# Reading a minibinder interface, one mutation at a time

The starting design is a 94-residue minibinder that sets two helices against a UPF0033 domain-containing protein from a Euryarchaeota archaeon.

Target sequence: MAAPHSQVLDVLGTYCPVPVIETRRVIRGLSEPLELKLLTDDPETLHDIPALLERTGGKVLSVEDHEPGGWCLTLRLEPQKSA

Starting design: GPLSRSELLRIFNAELEYYLEDLVELFEEYVEEMGSVEKAKEYAKEIFFKGLVLSIPAFSPEEKEELIRYLEERGMFDKRFERIIALYLERKAQ

Co-folded model of the target and the binder:
């Protein structure tokens, strides 16, 4: 593999529930684990994403400030069983 | 120029259709957490629809404010949410 499976999901400028819905869509499409950098400037995302990951087996690896405002959440996402 | 109200509504309705299944699933989680369809509806109805409008990149800030005000004044958050509840109940019956 040339690089780890690492992607950026840019949801800057969107508001709850869009950031969590878009993250959930990424999870639903996975066939293997993914490290995702989620860019959000909606503070509700800081509460919604940990809750989503708890239900889907992933975890928040880090939360960093994002310039000029908002956050970059580094997430470990897990594929879901089809049943 | 600026989008007409009918164009704003058309675009919003398309966004709602695009996210509808996701909204129903999220609503189901709120019902589980809050223990009541009524409580979950009161919590989610403004969050869902204001959030969708605010998230539409084609709208100017002024268009977002106007559409939200229009929807609030017409009771459309409640009316639009009835569809989410109907779909939630259909999923529970399966």
């Amino acid at each position: 593999m040339a690089a780890p499976h690492s992607q950026v999901l840019d949801v800057l400028g969107t508001y709850c529930p869009v950031p969590v819905i878009e993250t959930r869509r990424v999870i639903r499409g996975l066939s293997e684990p993914l490290e995702l950098k989620l860019l959000t400037d909606d503070p509700e995302t800081l509460h919604d994403i940990p809750a989503l990951l708890e239900r889907t087996g992933g975890k928040v690896l880090s939360v960093e400030d994002h310039e000029p405002g908002g956050w970059c959440l580094t997430l470990r996402l897990e594929p879901q069983k089809s049943a | 120029g600026p989008l007409s109200r009918s164009e704003l509504l058309r675009i919003f309705n398309a966004e709602l259709e695009y996210y509808l299944e996701d909204l129903v699933e999220l609503f189901e989680e709120y019902v589980e957490e809050m223990g009541s369809v009524e409580k979950a509806k009161e919590y989610a109805k403004e969050i869902f629809f204001k959030g969708l409008v605010l998230s539409i990149p084609a709208f100017s800030p002024e268009e977002k404010e106007e559409l939200i005000r229009y929807l609030e004044e017409r009771g459309m958050f409640d009316k639009r949410f009835e569809r989410i509840i109907a779909l939630y109940l259909e999923r529970k019956a399966q």

Binder helix 1 runs along a target helix bearing V18, I21, E22 and the arginines R24, R25 and R28, and also reaches the target's R55. Binder helix 2 meets the target loop from T14 to P17. All structures and binding outcomes here are computational estimates, and none has been measured.

Each round mutates the parent sequence, meaning the best design so far.

## 1. L26→Y

Binder L26, in helix 1, rests against target P17. The L26→Y variant shows greatly reduced predicted binding. The tyrosine keeps P17, adds target V20 and hydrogen-bonds to target D48. Extra contacts need not mean a better fit, and the large polar ring may suit this spot poorly.

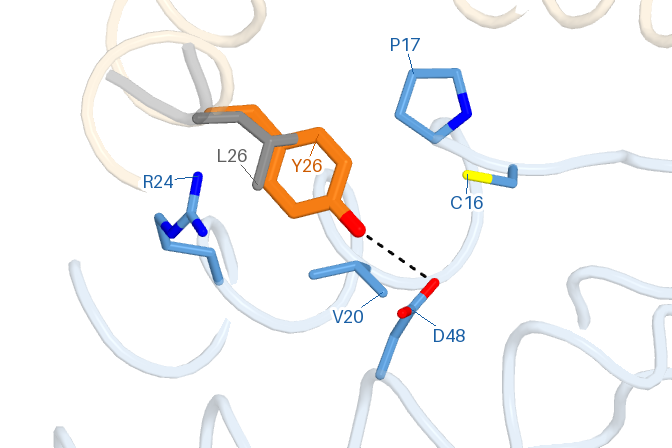
L26→Y with target C16, P17, V20, R24 and D48, showing the old side chain in gray, the new one in orange and target residues in blue. In every panel, a dashed line is a polar contact in that particular model; the description keeps to bonds found in a majority of the models.

## 2. D22→K and L52→F

Binder D22, in helix 1, lies against target I21 and forms salt bridges with target R25 and R28. Binder L52, in helix 2, grazes target V18. Together the mutations likely make a much poorer binder than the parent sequence. The model cannot place this variant reliably. Lysine facing two arginines suggests repulsion, but the bulkier F52 could also be responsible.

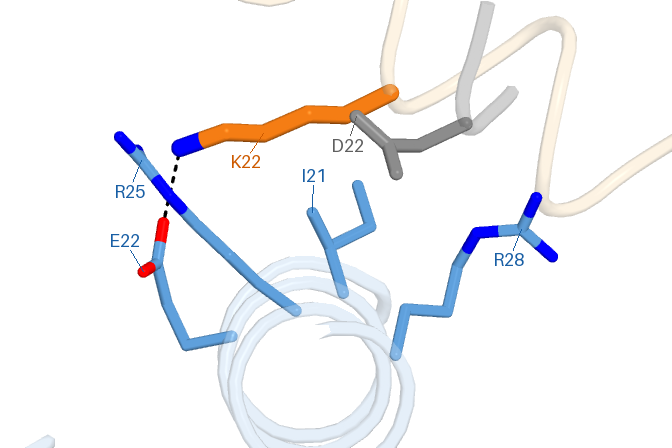
D22→K with target I21, E22, R25 and R28.

## 3. E29→V and I47→L

Binder E29, in helix 1, forms salt bridges with target R24 and R55, while binder I47, in helix 2, touches target C16. This pair leaves predicted binding about the same. V29 loses both bridges but still lies against R55, L47 keeps C16, and binder D22 gains packing on target R25. The bridges may be dispensable, or their loss may be offset. The parent sequence stays.

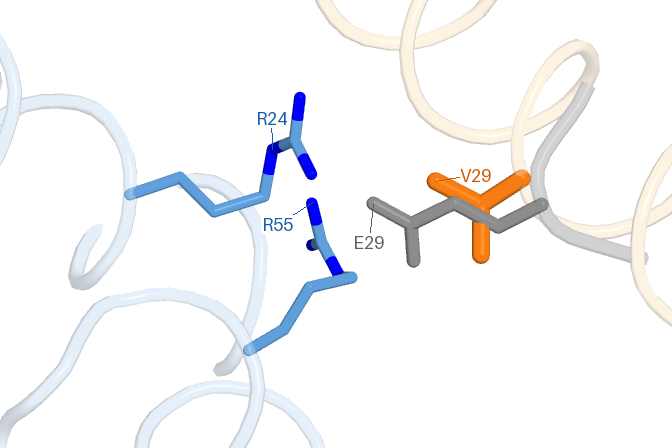
E29→V with target R24 and R55.

## 4. F48→Y and S55→N

In binder helix 2, F48 sits on target P17, and S55 nestles against target T14 and V18 while hydrogen-bonding to the backbone of target Y15. The short version: likely far worse binding. No dependable arrangement of the complex emerges. Both side chains grow, so crowding at the target loop is plausible, though we cannot assign it to either one.

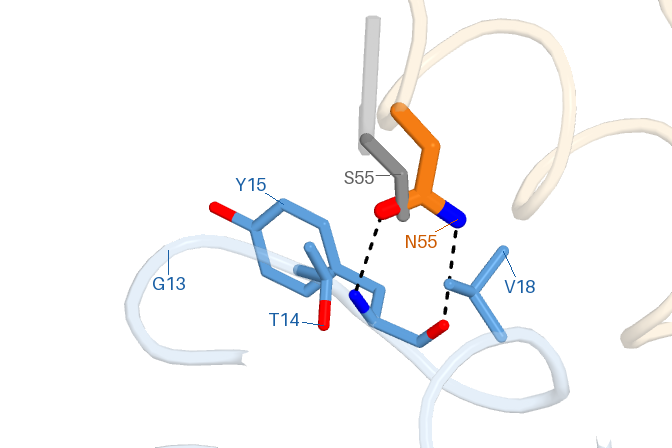
S55→N with target G13, T14, Y15 and V18.

## 5. L16→V and E29→D

Binder L16, in helix 1, has no steady contact with the target, whereas binder E29 pairs with target R24 and R55. The complex bearing both mutations is likely tighter, and this becomes the parent sequence.

V16 also makes no steady contact, and D29 keeps both salt bridges. The shorter aspartate might hold them with less flexibility, or valine might adjust the binder's fold. The contacts do not explain the gain or tell us which mutation supplies it.

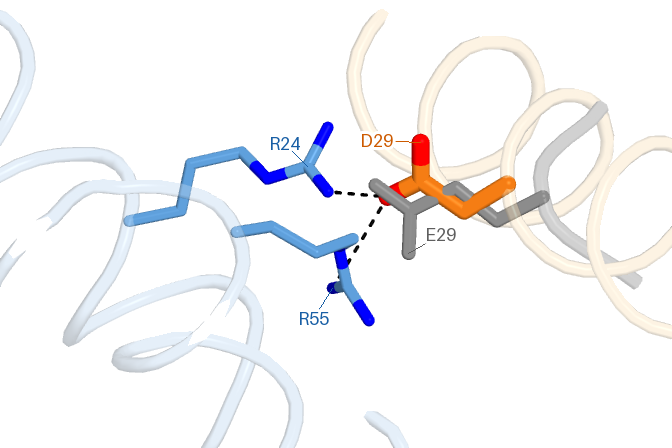
E29→D with target R24 and R55.

## 6. Y19→W

Binder Y19, in helix 1, packs against target V18, I21 and R25 and hydrogen-bonds to target E22. The tryptophan variant is predicted to bind much less tightly. W19 touches I21, E22 and R25 but loses V18 and the hydrogen bond, and target I21 trades binder L23 for L26. Tyrosine's shape and hydroxyl probably matter more than aromatic bulk.

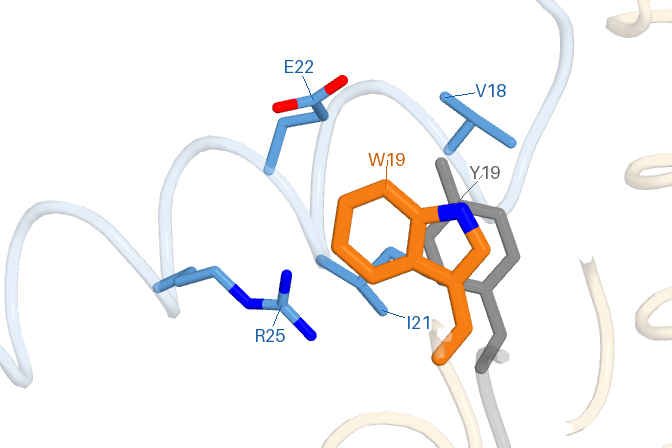
Y19→W with target V18, I21, E22 and R25.

## 7. I47→R

Binder I47 touches C16 in the target loop. The I47→R variant shows essentially unchanged predicted binding. Arginine gives up C16 and forms a salt bridge with target E44. The two interactions may be of similar worth, or this position may contribute little. We keep isoleucine.

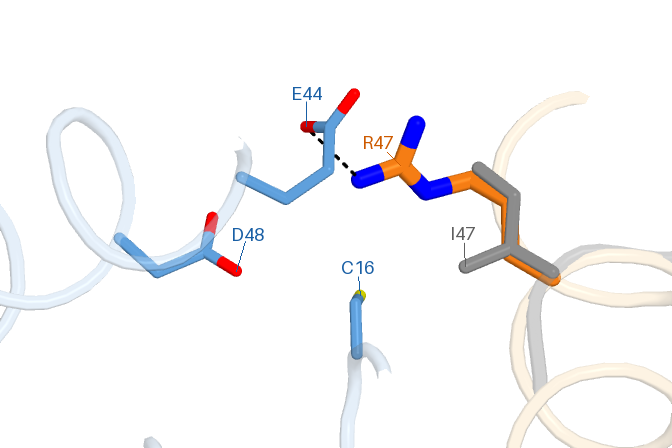
I47→R with target C16, E44 and D48.

## 8. Y18→D and K45→R

Binder Y18, in helix 1, lies against target R25 and hydrogen-bonds to it through both side chain and backbone. Binder K45, in helix 2, has no lasting target contact. The double mutant is likely on par with the parent sequence and is not carried forward.

D18 keeps the backbone bond and forms a salt bridge with R25, perhaps compensating for the lost ring. R45 still has no steady partner. Elsewhere, binder L23 and L26 settle on target P17, and binder E33 hydrogen-bonds to target H47.

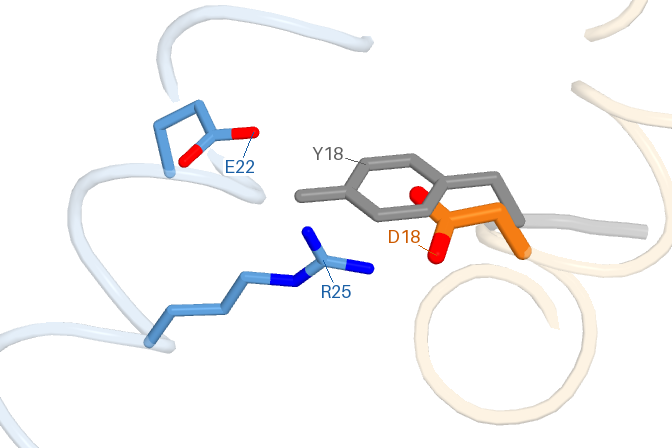
Y18→D with target E22 and R25.

## 9. S55→Y

Binder S55 fits beside target T14 and V18 and bonds to the backbone of target Y15. This mutation is predicted to hurt binding severely. The model finds no trustworthy placement for the variant. A ring probably cannot fit where serine approaches the target backbone, which also makes S55→N a stronger suspect in round 4.

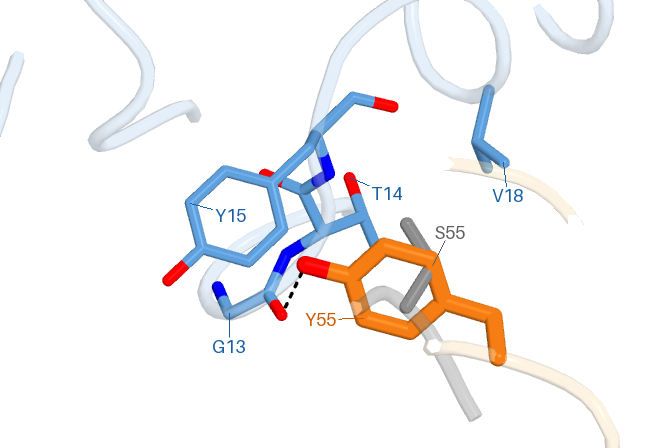
S55→Y with target G13, T14, Y15 and V18.

## 10. E25→Y and L52→V

Binder E25, in helix 1, forms salt bridges with target R24 and R28, and binder L52 just brushes target V18. In brief, the pair likely binds far worse. Y25 lies against R24 with neither bridge, V52 has no steady target contact, and binder D29 loses its own bridge to R24. Weaker charge pairing is a reasonable explanation, but the smaller V52 might also disturb the binder's packing.

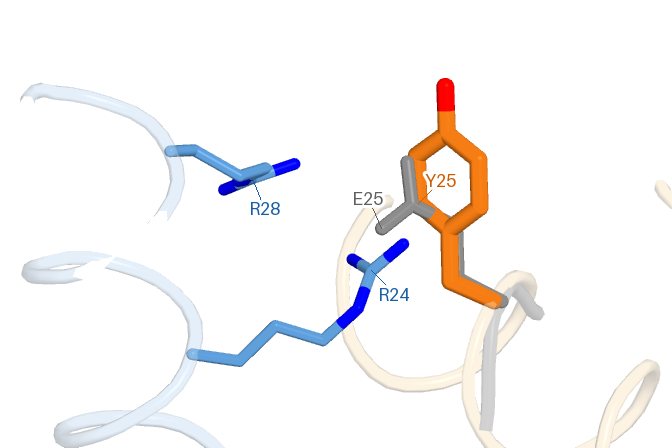
E25→Y with target R24 and R28.

## 11. Y18→E

We return to binder Y18 and its packing and hydrogen bonds with target R25. The complex with glutamate here is likely about as tight as before, so tyrosine stays. Like aspartate in round 8, E18 retains the backbone bond and makes a salt bridge. The arginine appears to accept either a ring or an acid from this position.

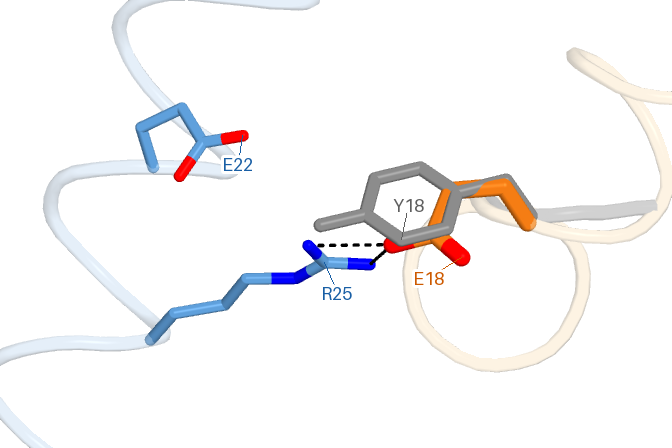
Y18→E with target E22 and R25.

## 12. Y19→D and I47→L

Binder Y19 contacts target V18, I21, E22 and R25, and binder I47 contacts target C16. This variant is predicted to bind less tightly than the parent sequence. D19 keeps I21 and forms a salt bridge with R25 but loses V18 and E22, while binder Y18 loses its side-chain hydrogen bond to R25. L47 still touches C16 and was part of a neutral pair in round 3, so Y19→D is the likelier cause.

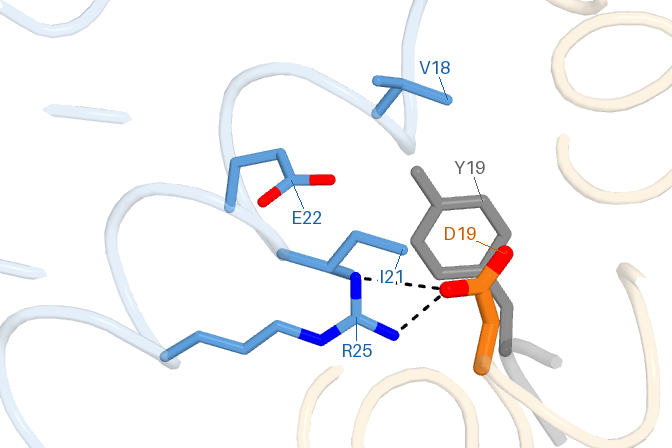
Y19→D with target V18, I21, E22 and R25.

## 13. Y19→H

Here binder Y19, with its packing across the target helix and its hydrogen bond to target E22, changes alone. The Y19→H variant shows sharply reduced predicted binding. Histidine retains only target I21, presumably because it lacks tyrosine's reach. All three replacements lose both the V18 contact and the E22 hydrogen bond, suggesting that this combination matters.

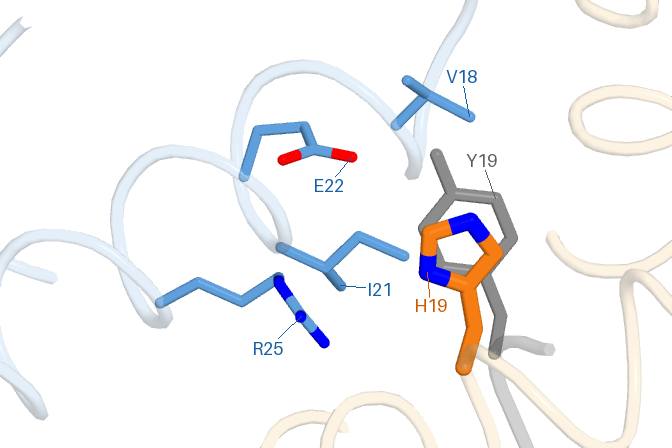
Y19→H with target V18, I21, E22 and R25.

## 14. L26→D

In the current parent sequence, binder L26 only lightly touches target P17, V20 and R24. Aspartate here likely gives a much poorer binder. D26 does form a salt bridge with R24, but placing a charge beside proline and valine may cost more in shed water than the bridge returns. Taken with round 1, this suggests a preference for a medium-sized nonpolar side chain.

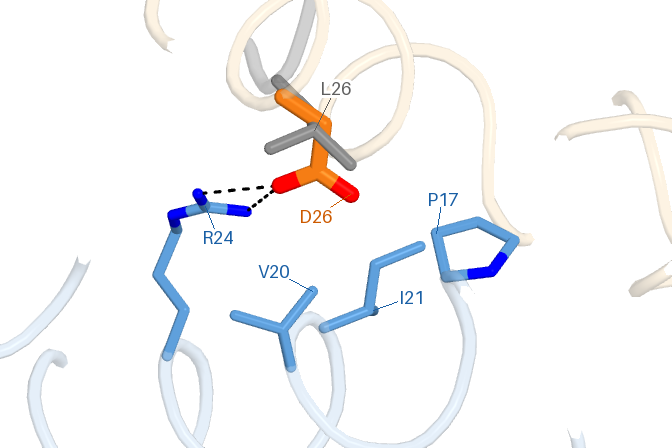
L26→D with target P17, V20, I21 and R24.

## 15. E33→D

Binder E33, further along helix 1, has no steady target contact. This mutation is predicted to help binding, and it joins the parent sequence. D33 forms a salt bridge with target R55, and neighboring binder E32 gains one too. The charge is unchanged, so the benefit probably comes from how the shorter side chain positions it near the arginine.

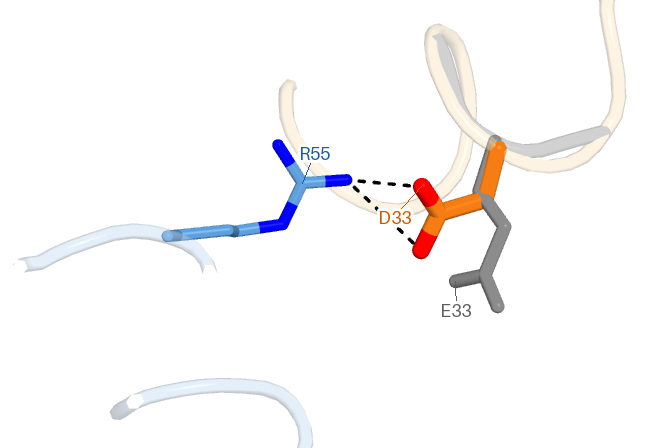
E33→D with target R55.

## 16. F48→L and L52→V

Binder F48 rests on target P17, and binder L52 skims target V18. The expected result is far worse binding. L48 still meets P17, which V52 now grazes and binder L26 also packs against, so the contacts offer little explanation. Leucine may cover proline less well than a flat ring, or two smaller side chains may loosen the binder's core. L52→V also appears in round 10 and is never tested alone.

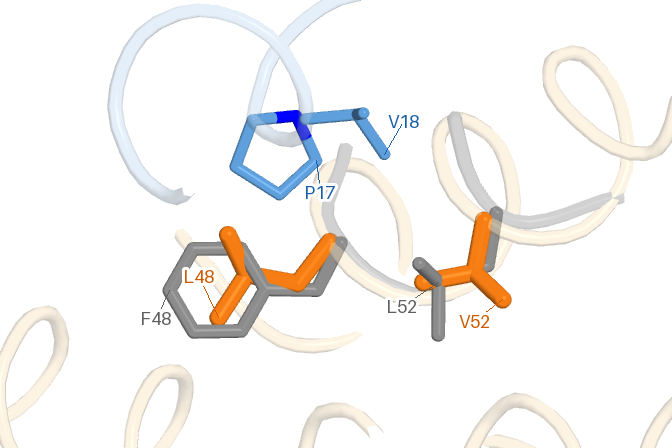
F48→L and L52→V with target P17 and V18.

## The resulting design

The best design is the one from round 15, carrying L16→V, E29→D and E33→D. Its interface is modelled with confidence, and its predicted binding is far better than that of the starting design.

Final sequence: GPLSRSELLRIFNAEVEYYLEDLVELFEDYVEDMGSVEKAKEYAKEIFFKGLVLSIPAFSPEEKEELIRYLEERGMFDKRFERIIALYLERKAQ

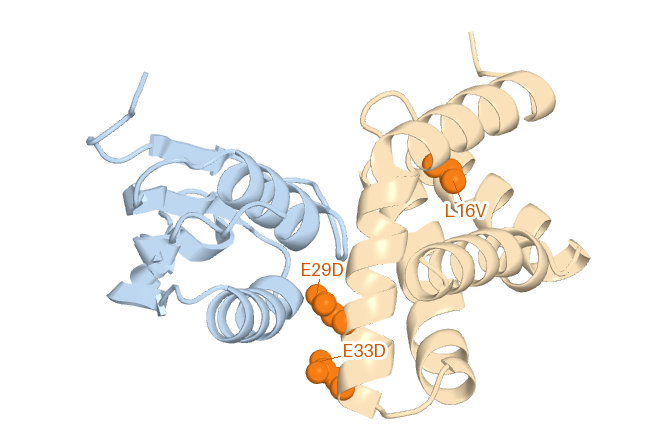
The whole final complex, with the target in pale blue, the binder in pale orange and side chains that differ from the start as orange spheres.

## What this target wants

The predictions favor acids on binder helix 1 facing the target's arginines: D22 toward R25 and R28, E25 toward R28, and D29, E32 and D33 around R55, with D29 also reaching R24. Only the aspartate at 33 is shown to improve the prediction on its own.

They also favor a close fit at three binder positions: tyrosine at 19 for packing and the hydrogen bond to target E22, leucine at 26 near target P17 and V20, and a small serine at 55 against the loop backbone. Binder F48 and L52 are prudent to keep, although both were changed only in pairs. Binder positions 18 and 47 look more permissive, with 18 accepting acids and 47 accepting leucine or arginine.

The predictions argue against bulk at binder position 55, large polar or charged groups at 26, replacing Y19, and probably removing the acids at 22 and 25. A new salt bridge or hydrogen bond is not enough to improve predicted binding if it comes at the expense of a side chain that already fits.